# Minibinder mutants against a PASTA domain-containing protein

Target, a PASTA domain-containing protein: MTPRTLITLAALAGTAALAASQAMAVEPFIPDQQIGPVRLGQTMDQVTRALGQPWRDVVRRLGSVEQRTMSFGRINRKCPPNGARCPRLVVRVKGSSVVSIQSRSTRYRTAEGVGVGSTRAQLQQAIPGLTCVDQGTRYTYCTNGDRTSAARTEAWLSPRSGRAYLIGVRRAA

Starting binder: MSDLTDNERLDLKYARKMLKKFAKEAKAALPPGASKKEFIEATVKFLKQADFNLDTLFEFMTEEEMESIIFNA

Here is the predicted structure of the unmutated complex.
């Protein structure tokens, strides 16, 4: 066994092995582009090929705006069916393309290792241009863009813990 | 729909408030006799201009509920 194998396999011993297993299951969070296997601009066929069938798939209209919302996976097995916090990924589609991807799962990490559970400072270091606004007792909202940005990254932080409970990427409305 | 977290409940309350606010602004900006479609479109335009996306509304409300808020604003 090489030193690199022992470092990787040292994650196999007890708590380290469990932590390494969770870290080895880490999927990408790419600011402005992608969460897990889903990228902004993908078709529905690409999404369902990557994720299978959603357990919730609804279309809503308001005026000329129409948007499909699809919920995939579960954060944990105790989540009630159709629970608002249950989806691992929520994918929103306008027309034929993905316009929004959100997750409450800790599985999705930037190259710097940030995502759900990260502090404001950690997010700001990993996501250039990220600025945050406190929204009272609801959440702290962080984003690196505005309504005119072609794409942007978003995070919602708990005022109590100071940590992100929801991350997202989306295109301009 | 019954199992919203406190954060989601507050966020939905805020989203409903903003929908009503921009519906009132749209009503004030439209000429008398504007159609229901024009009213809805103006409301959506004001929401977009304020960088207020429709995700929370679309996730937690039916089309009928959203339109009712707009028309009764």
């Amino acid at each position: 066994m090489t030193p690199r194998t022992l470092i990787t396999l040292a994650a196999l011993a007890g708590t380290a092995a469990l932590a390494a297993s969770q870290a080895m299951a880490v999927e990408p969070f790419i600011p402005d582009q992608q969460i897990g296997p889903v990228r902004l601009g993908q078709t529905m066929d690409q999404v369902t090929r990557a994720l299978g069938q959603p357990w919730r798939d609804v279309v809503r209209r308001l005026g000329s705006v129409e948007q499909r919302t699809m919920s995939f996976g579960r954060i944990n097995r105790k989540c009630p069916p159709n629970g608002a916090r249950c989806p691992r990924l929520v994918v929103r589609v306008k027309g034929s393309s993905v316009v929004s991807i959100q997750s409450r799962s800790t599985r999705y990490r930037t190259a710097e290792g940030v995502g759900v559970g990260s502090t404001r400072a950690q997010l700001q270091q990993a996501i250039p241009g990220l600025t945050c606004v406190d929204q009272g007792t609801r959440y702290t909202y962080c984003t690196n863009g505005d309504r005119t940005s072609a794409a942007r990254t978003e995070a919602w932080l708990s005022p109590r813990s100071g940590r992100a409970y929801l991350i997202g990427v989306r295109r301009a409305a | 729909m019954s199992d919203l977290t406190d954060n989601e409940r507050l966020d939905l309350k805020y989203a409903r408030k903003m929908l009503k606010k921009f519906a009132k602004e749209a009503k004030a900006a439209l000429p008398p006799g504007a159609s229901k479609k024009e009213f809805i479109e103006a409301t959506v335009k004001f929401l977009k201009q304020a960088d207020f996306n429709l995700d929370t509304l679309f996730e937690f409300m039916t089309e009928e509920e959203m339109e009712s808020i707009i028309f009764n604003a």

All structures and changes in binding described here were predicted by computation, not measured.

## Helices 1 and 2

The first mutant of the starting binder carried p.Asp11Ala in helix 1, where the aspartate had formed a salt bridge with target Arg138 and a hydrogen bond with target Tyr139. It ranked about level with the starting design, which remained the template, the best design so far. Alanine made no lasting contact, suggesting that those polar interactions gave little net benefit.

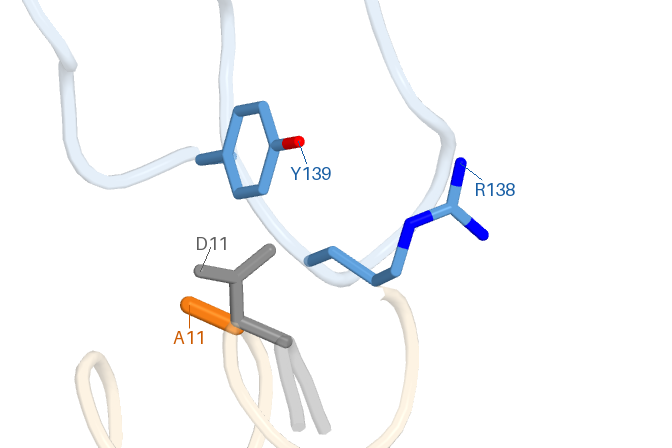
Mutation p.Asp11Ala beside target Arg138 and Tyr139, with the old side chain gray, the new one orange and target residues blue. Dashes in these pictures mark polar contacts in a single prediction; a bond that most other predictions lack is treated as absent in the text.

Mutation p.Leu19Ile changed a helix 1 residue that only grazed target Leu62. The mutant ranked worse and was dropped. Isoleucine had no stable target contact, while binder Asn53 and Leu54 lost touch with target Arg170 and Val65, respectively. Branching close to the backbone may have disturbed the binder's own packing and shifted that loop.

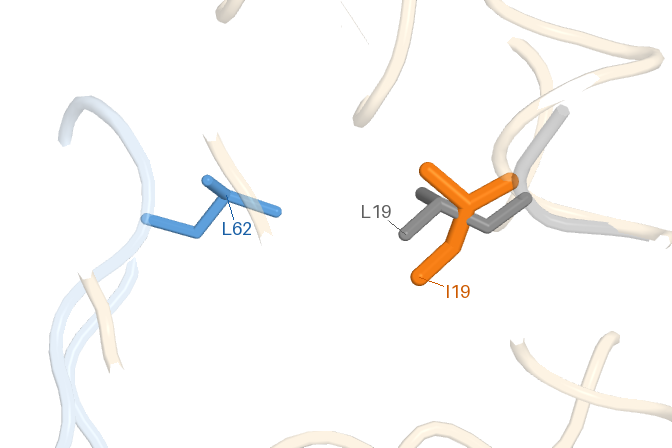
Mutation p.Leu19Ile near target Leu62.

In helix 2, p.Lys48Glu reversed a positive charge that lay close to target Lys94. This mutant ranked better and became the template. Glutamate only brushed target Val65 and Arg147, and binder Thr5 came away from target Arg85. The gain probably reflected relief of charge repulsion, since no salt bridge appeared at position 48.

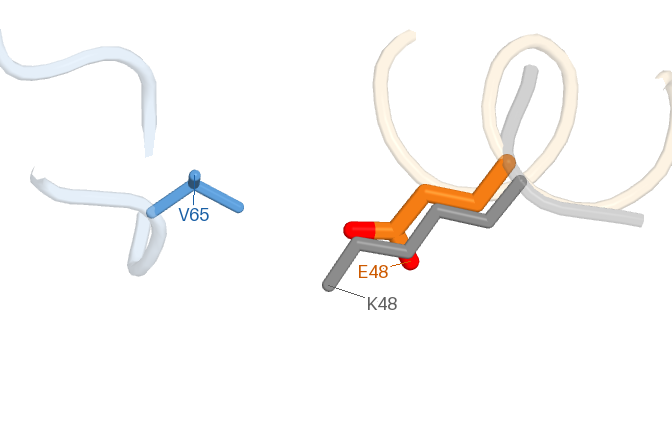
Mutation p.Lys48Glu near target Val65.

On the Glu48 template, p.Asn7His replaced a helix 1 residue that had no consistent target partner. The ranking hardly moved, and Asn7 stayed. Histidine rested against target Tyr165, but this added contact apparently contributed little.

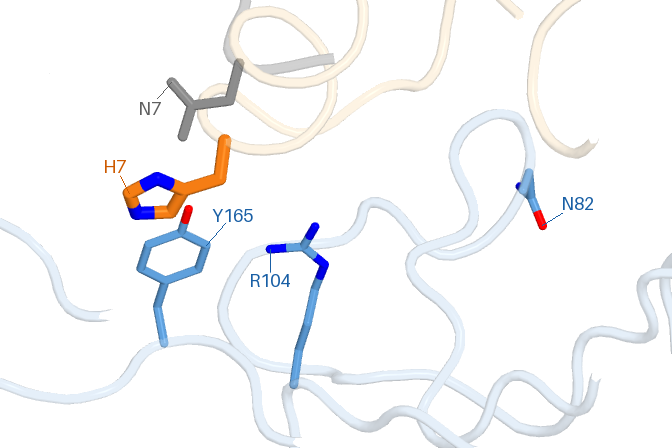
Mutation p.Asn7His with target Asn82, Arg104 and Tyr165.

## Around the target strand from Arg60 to Leu62

Mutation p.Glu63Asp shortened a helix 4 residue that lay against target Arg60 and Arg61 and hydrogen-bonded to the latter's backbone. It ranked much like the template and was not kept. Aspartate preserved those interactions, so either length of acid seemed to serve. Elsewhere, binder Thr5 and Glu8 met target Arg85, and binder Phe60 met target Ala84, without evident benefit.

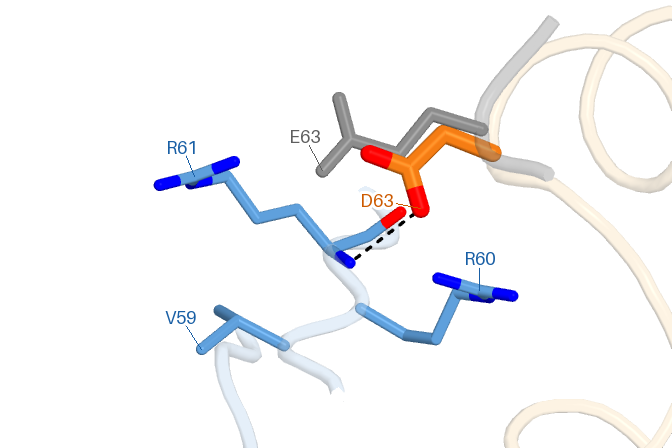
Mutation p.Glu63Asp alongside target Val59, Arg60 and Arg61.

In helix 3, p.Phe58Tyr added a hydroxyl to a ring nestled among target Arg60, Arg61, Leu62, Val65 and Gln67. The mutant ranked far worse. Tyrosine lost target Arg61, binder Leu54 left target Val65, and binder Glu41 no longer pressed against target Ser64, although binder Asn53 gained a hydrogen bond to target Arg170. The site probably lacked room or a polar partner for the hydroxyl.

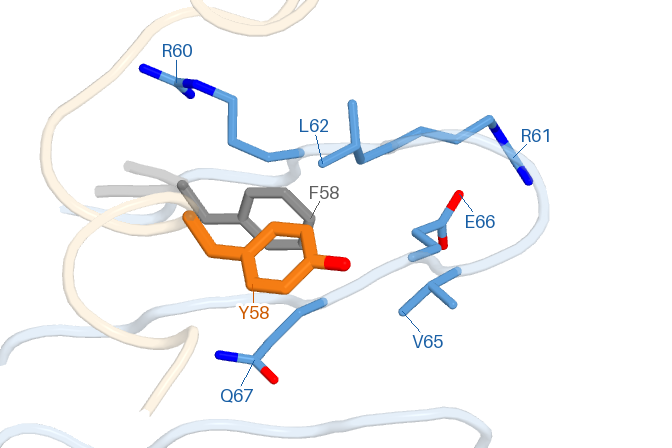
Mutation p.Phe58Tyr among target Arg60, Arg61, Leu62, Val65 and Gln67.

## Around target Arg138 and Arg92

Mutation p.Asp11Trp put a large aromatic group in helix 1, where the template's aspartate paired with target Arg138. It ranked far worse than the template. Tryptophan traded that salt bridge for contact with target Tyr139. Farther away, binder Asp55 lost its salt bridge to target Arg92 and its side-chain hydrogen bond to target Gln67, bonding to them through its backbone instead, and binder Leu54 lost target Val65. Because alanine had been tolerated, bulk that displaced the binder was a likelier cause than the missing charge.

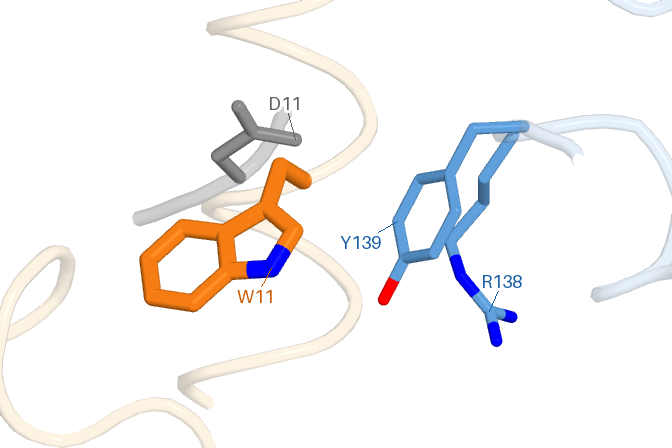
Mutation p.Asp11Trp beside target Arg138 and Tyr139.

The helix 3 mutation p.Glu59Asp shortened an acid that touched target Thr69, formed a salt bridge with target Arg92 and hydrogen-bonded through its own backbone to target Arg56. No clear change in rank followed, so Glu59 was retained. Aspartate gave up only the Thr69 contact, which therefore looked dispensable.

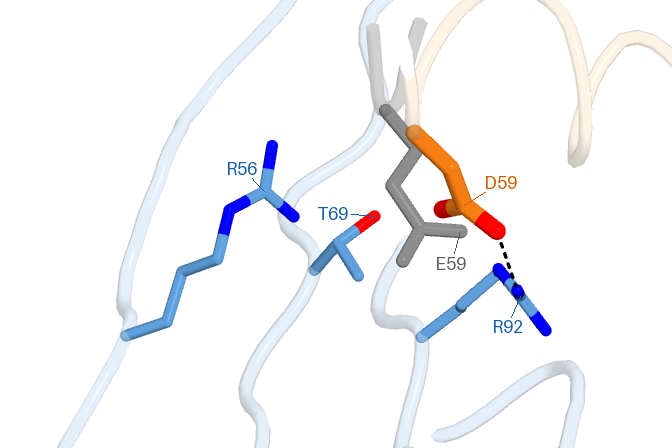
Mutation p.Glu59Asp with target Arg56, Thr69 and Arg92.

One turn earlier, p.Asp55Gln neutralized a residue that formed salt bridges with target Arg92 and Arg170 and a hydrogen bond with target Gln67. The result was a far worse ranking. Glutamine still lay against Arg92 and found a hydrogen bond to target Ser100, but the original polar interactions vanished, and binder Phe58 lost target Arg61. A longer, neutral amide apparently could not replace a compact negative charge between the arginines.

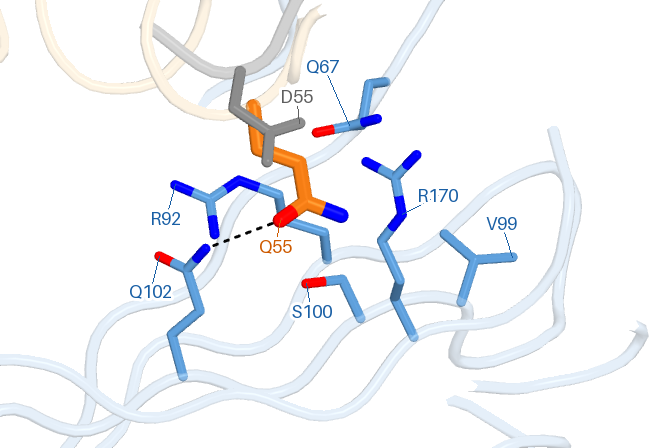
Mutation p.Asp55Gln among target Gln67, Arg92, Ser100 and Arg170.

## The target-facing sides of helices 1 and 2

Mutation p.Glu41Tyr altered a helix 2 residue that sat against the target's Gly63–Ser64 loop, hydrogen-bonding to the serine's backbone and side chain. The mutant ranked about the same and was set aside. Tyrosine covered the same residues without the hydrogen bonds. Either those bonds were worth little or contact from the ring made up for them.

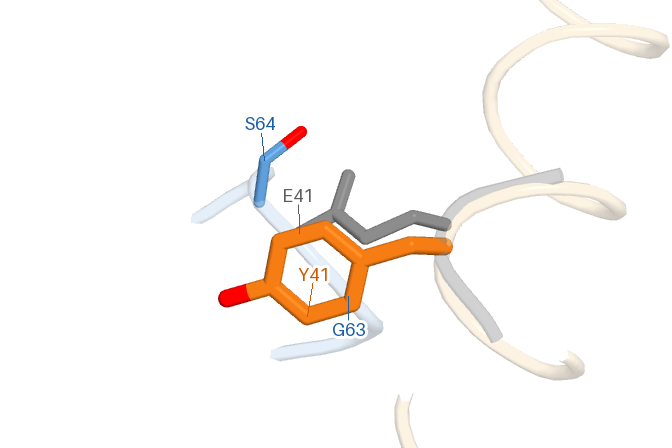
Mutation p.Glu41Tyr at target Gly63 and Ser64.

With p.Leu10Glu, an acid replaced a helix 1 leucine in marginal contact with target Arg138. Its rank was essentially unchanged, and the template kept leucine. Glutamate made fuller contact with the arginine but formed no salt bridge, which may explain why the complementary charge added nothing clear.

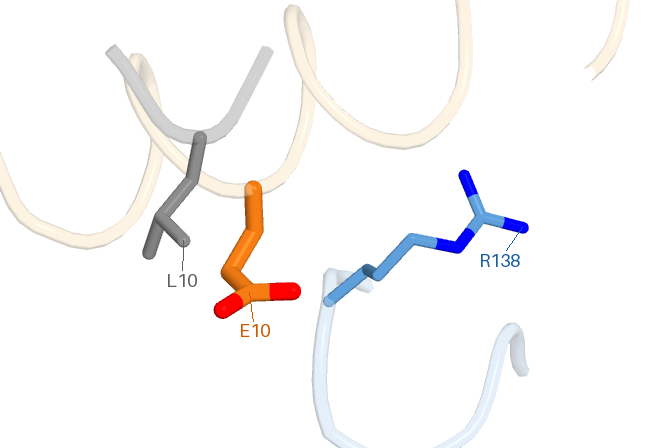
Mutation p.Leu10Glu beside target Arg138.

Mutation p.Glu48Pro replaced the helix 2 glutamate that lightly touched target Val65 and Arg147. This one ranked worse, leaving Glu48 in place. Proline still skimmed Arg147, but binder Asp51, Leu54 and Phe58 lost their respective contacts with target Arg147, Val65 and Arg61. Lacking a backbone amide hydrogen, proline may have distorted the helix and the following loop, besides removing a useful charge.

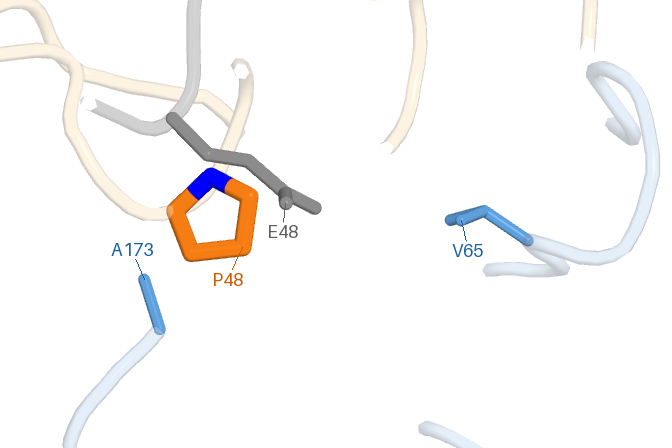
Mutation p.Glu48Pro with target Val65 and Ala173.

## The N-terminal loop and helices 3 and 1

In the binder's N-terminal loop, p.Thr5Asp replaced a threonine that made only glancing contact with target Asn82. The mutant ranked better and took over as the template, carrying Glu48 with it. Aspartate had no persistent target partner, so direct contacts did not explain the gain. Longer-range attraction to the arginine-rich surface, including target Arg85, was one possibility.

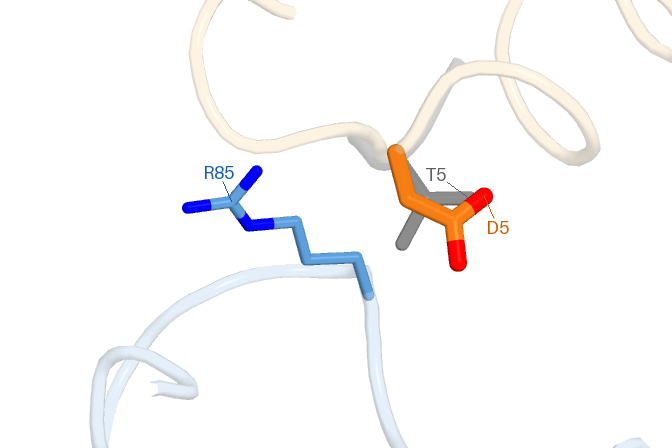
Mutation p.Thr5Asp near target Arg85, with the old binder superimposed on the new pose.

Mutation p.Phe58Met put a flexible chain in place of the helix 3 ring surrounded by target Arg60, Arg61, Leu62, Val65 and Gln67. Against the new template it ranked worse. Methionine reached the same neighbors, binder Asp5 met target Arg85, and binder Glu59 gained a salt bridge to target Arg56. However, binder Asn7 lost its hydrogen bonds to target Arg138, and binder Asp11 its salt bridge to target Arg104. Together with the tyrosine result, this suggested a site suited to a flat, rigid, wholly nonpolar ring.

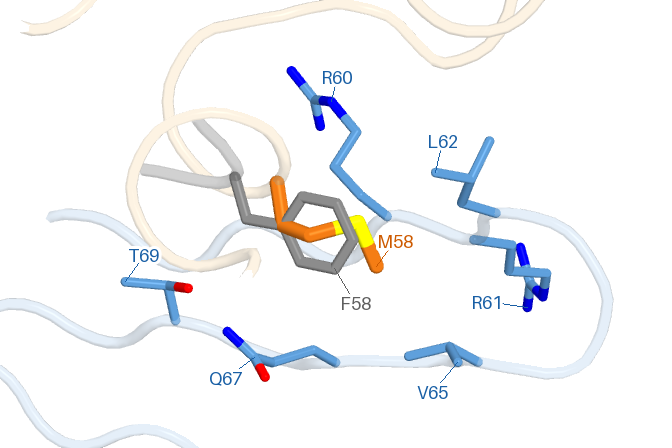
Mutation p.Phe58Met among target Arg60, Arg61, Leu62, Val65 and Gln67.

In helix 1, p.Asp11Glu lengthened an acid that now formed salt bridges with target Arg104 and Arg138 and a hydrogen bond with target Tyr165. It ranked on a par with the template and was not adopted. Glutamate kept Arg104 and Tyr165 and touched target Tyr139, but both it and binder Asn7 lost their bonds to Arg138. New contacts, including a salt bridge from binder Glu8 to target Arg104, may have compensated. Position 11 thus seemed tolerant of alanine or either acid, though not of tryptophan's bulk.

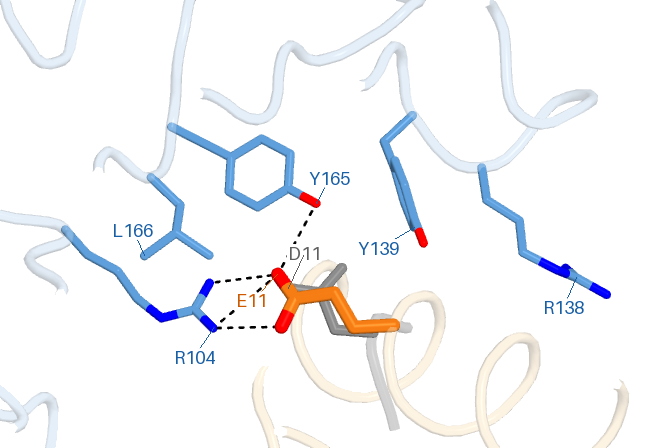
Mutation p.Asp11Glu with target Arg104, Arg138, Tyr139 and Tyr165.

## The whole interface

The best design carried p.Thr5Asp + p.Lys48Glu. It ranked far better than the starting binder, and its interface was predicted with confidence.

Final binder: MSDLDDNERLDLKYARKMLKKFAKEAKAALPPGASKKEFIEATVKFLEQADFNLDTLFEFMTEEEMESIIFNA

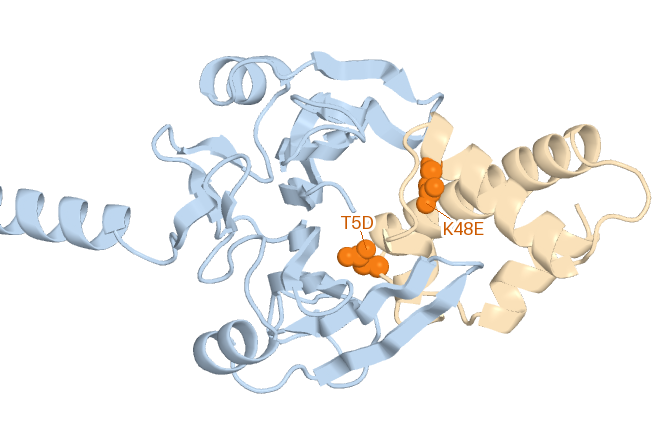
The final complex, with the target pale blue, the binder pale orange and the side chains of p.Thr5Asp + p.Lys48Glu as orange spheres.

The predictions favored a binder anchored by helix 3, with phenylalanine at position 58 beside target Leu62 and Val65, and aspartate at 55 between target Arg92 and Arg170. Binder Ile40, Val44, Met66 and Ile70 added nonpolar contact around target Leu62, though none was varied. Acids were also favored at peripheral binder positions 5 and 48, plausibly complementing the target's positive charge, but an acid at 10 brought no clear gain. Binder positions 59 and 63 accepted either acid, and positions 7 and 41 tolerated the rings tried there.

The binder changes to avoid, by these predictions, were tyrosine or methionine at 58, a neutral amide at 55, a bulky aromatic at 11, isoleucine at 19, and lysine or proline at 48.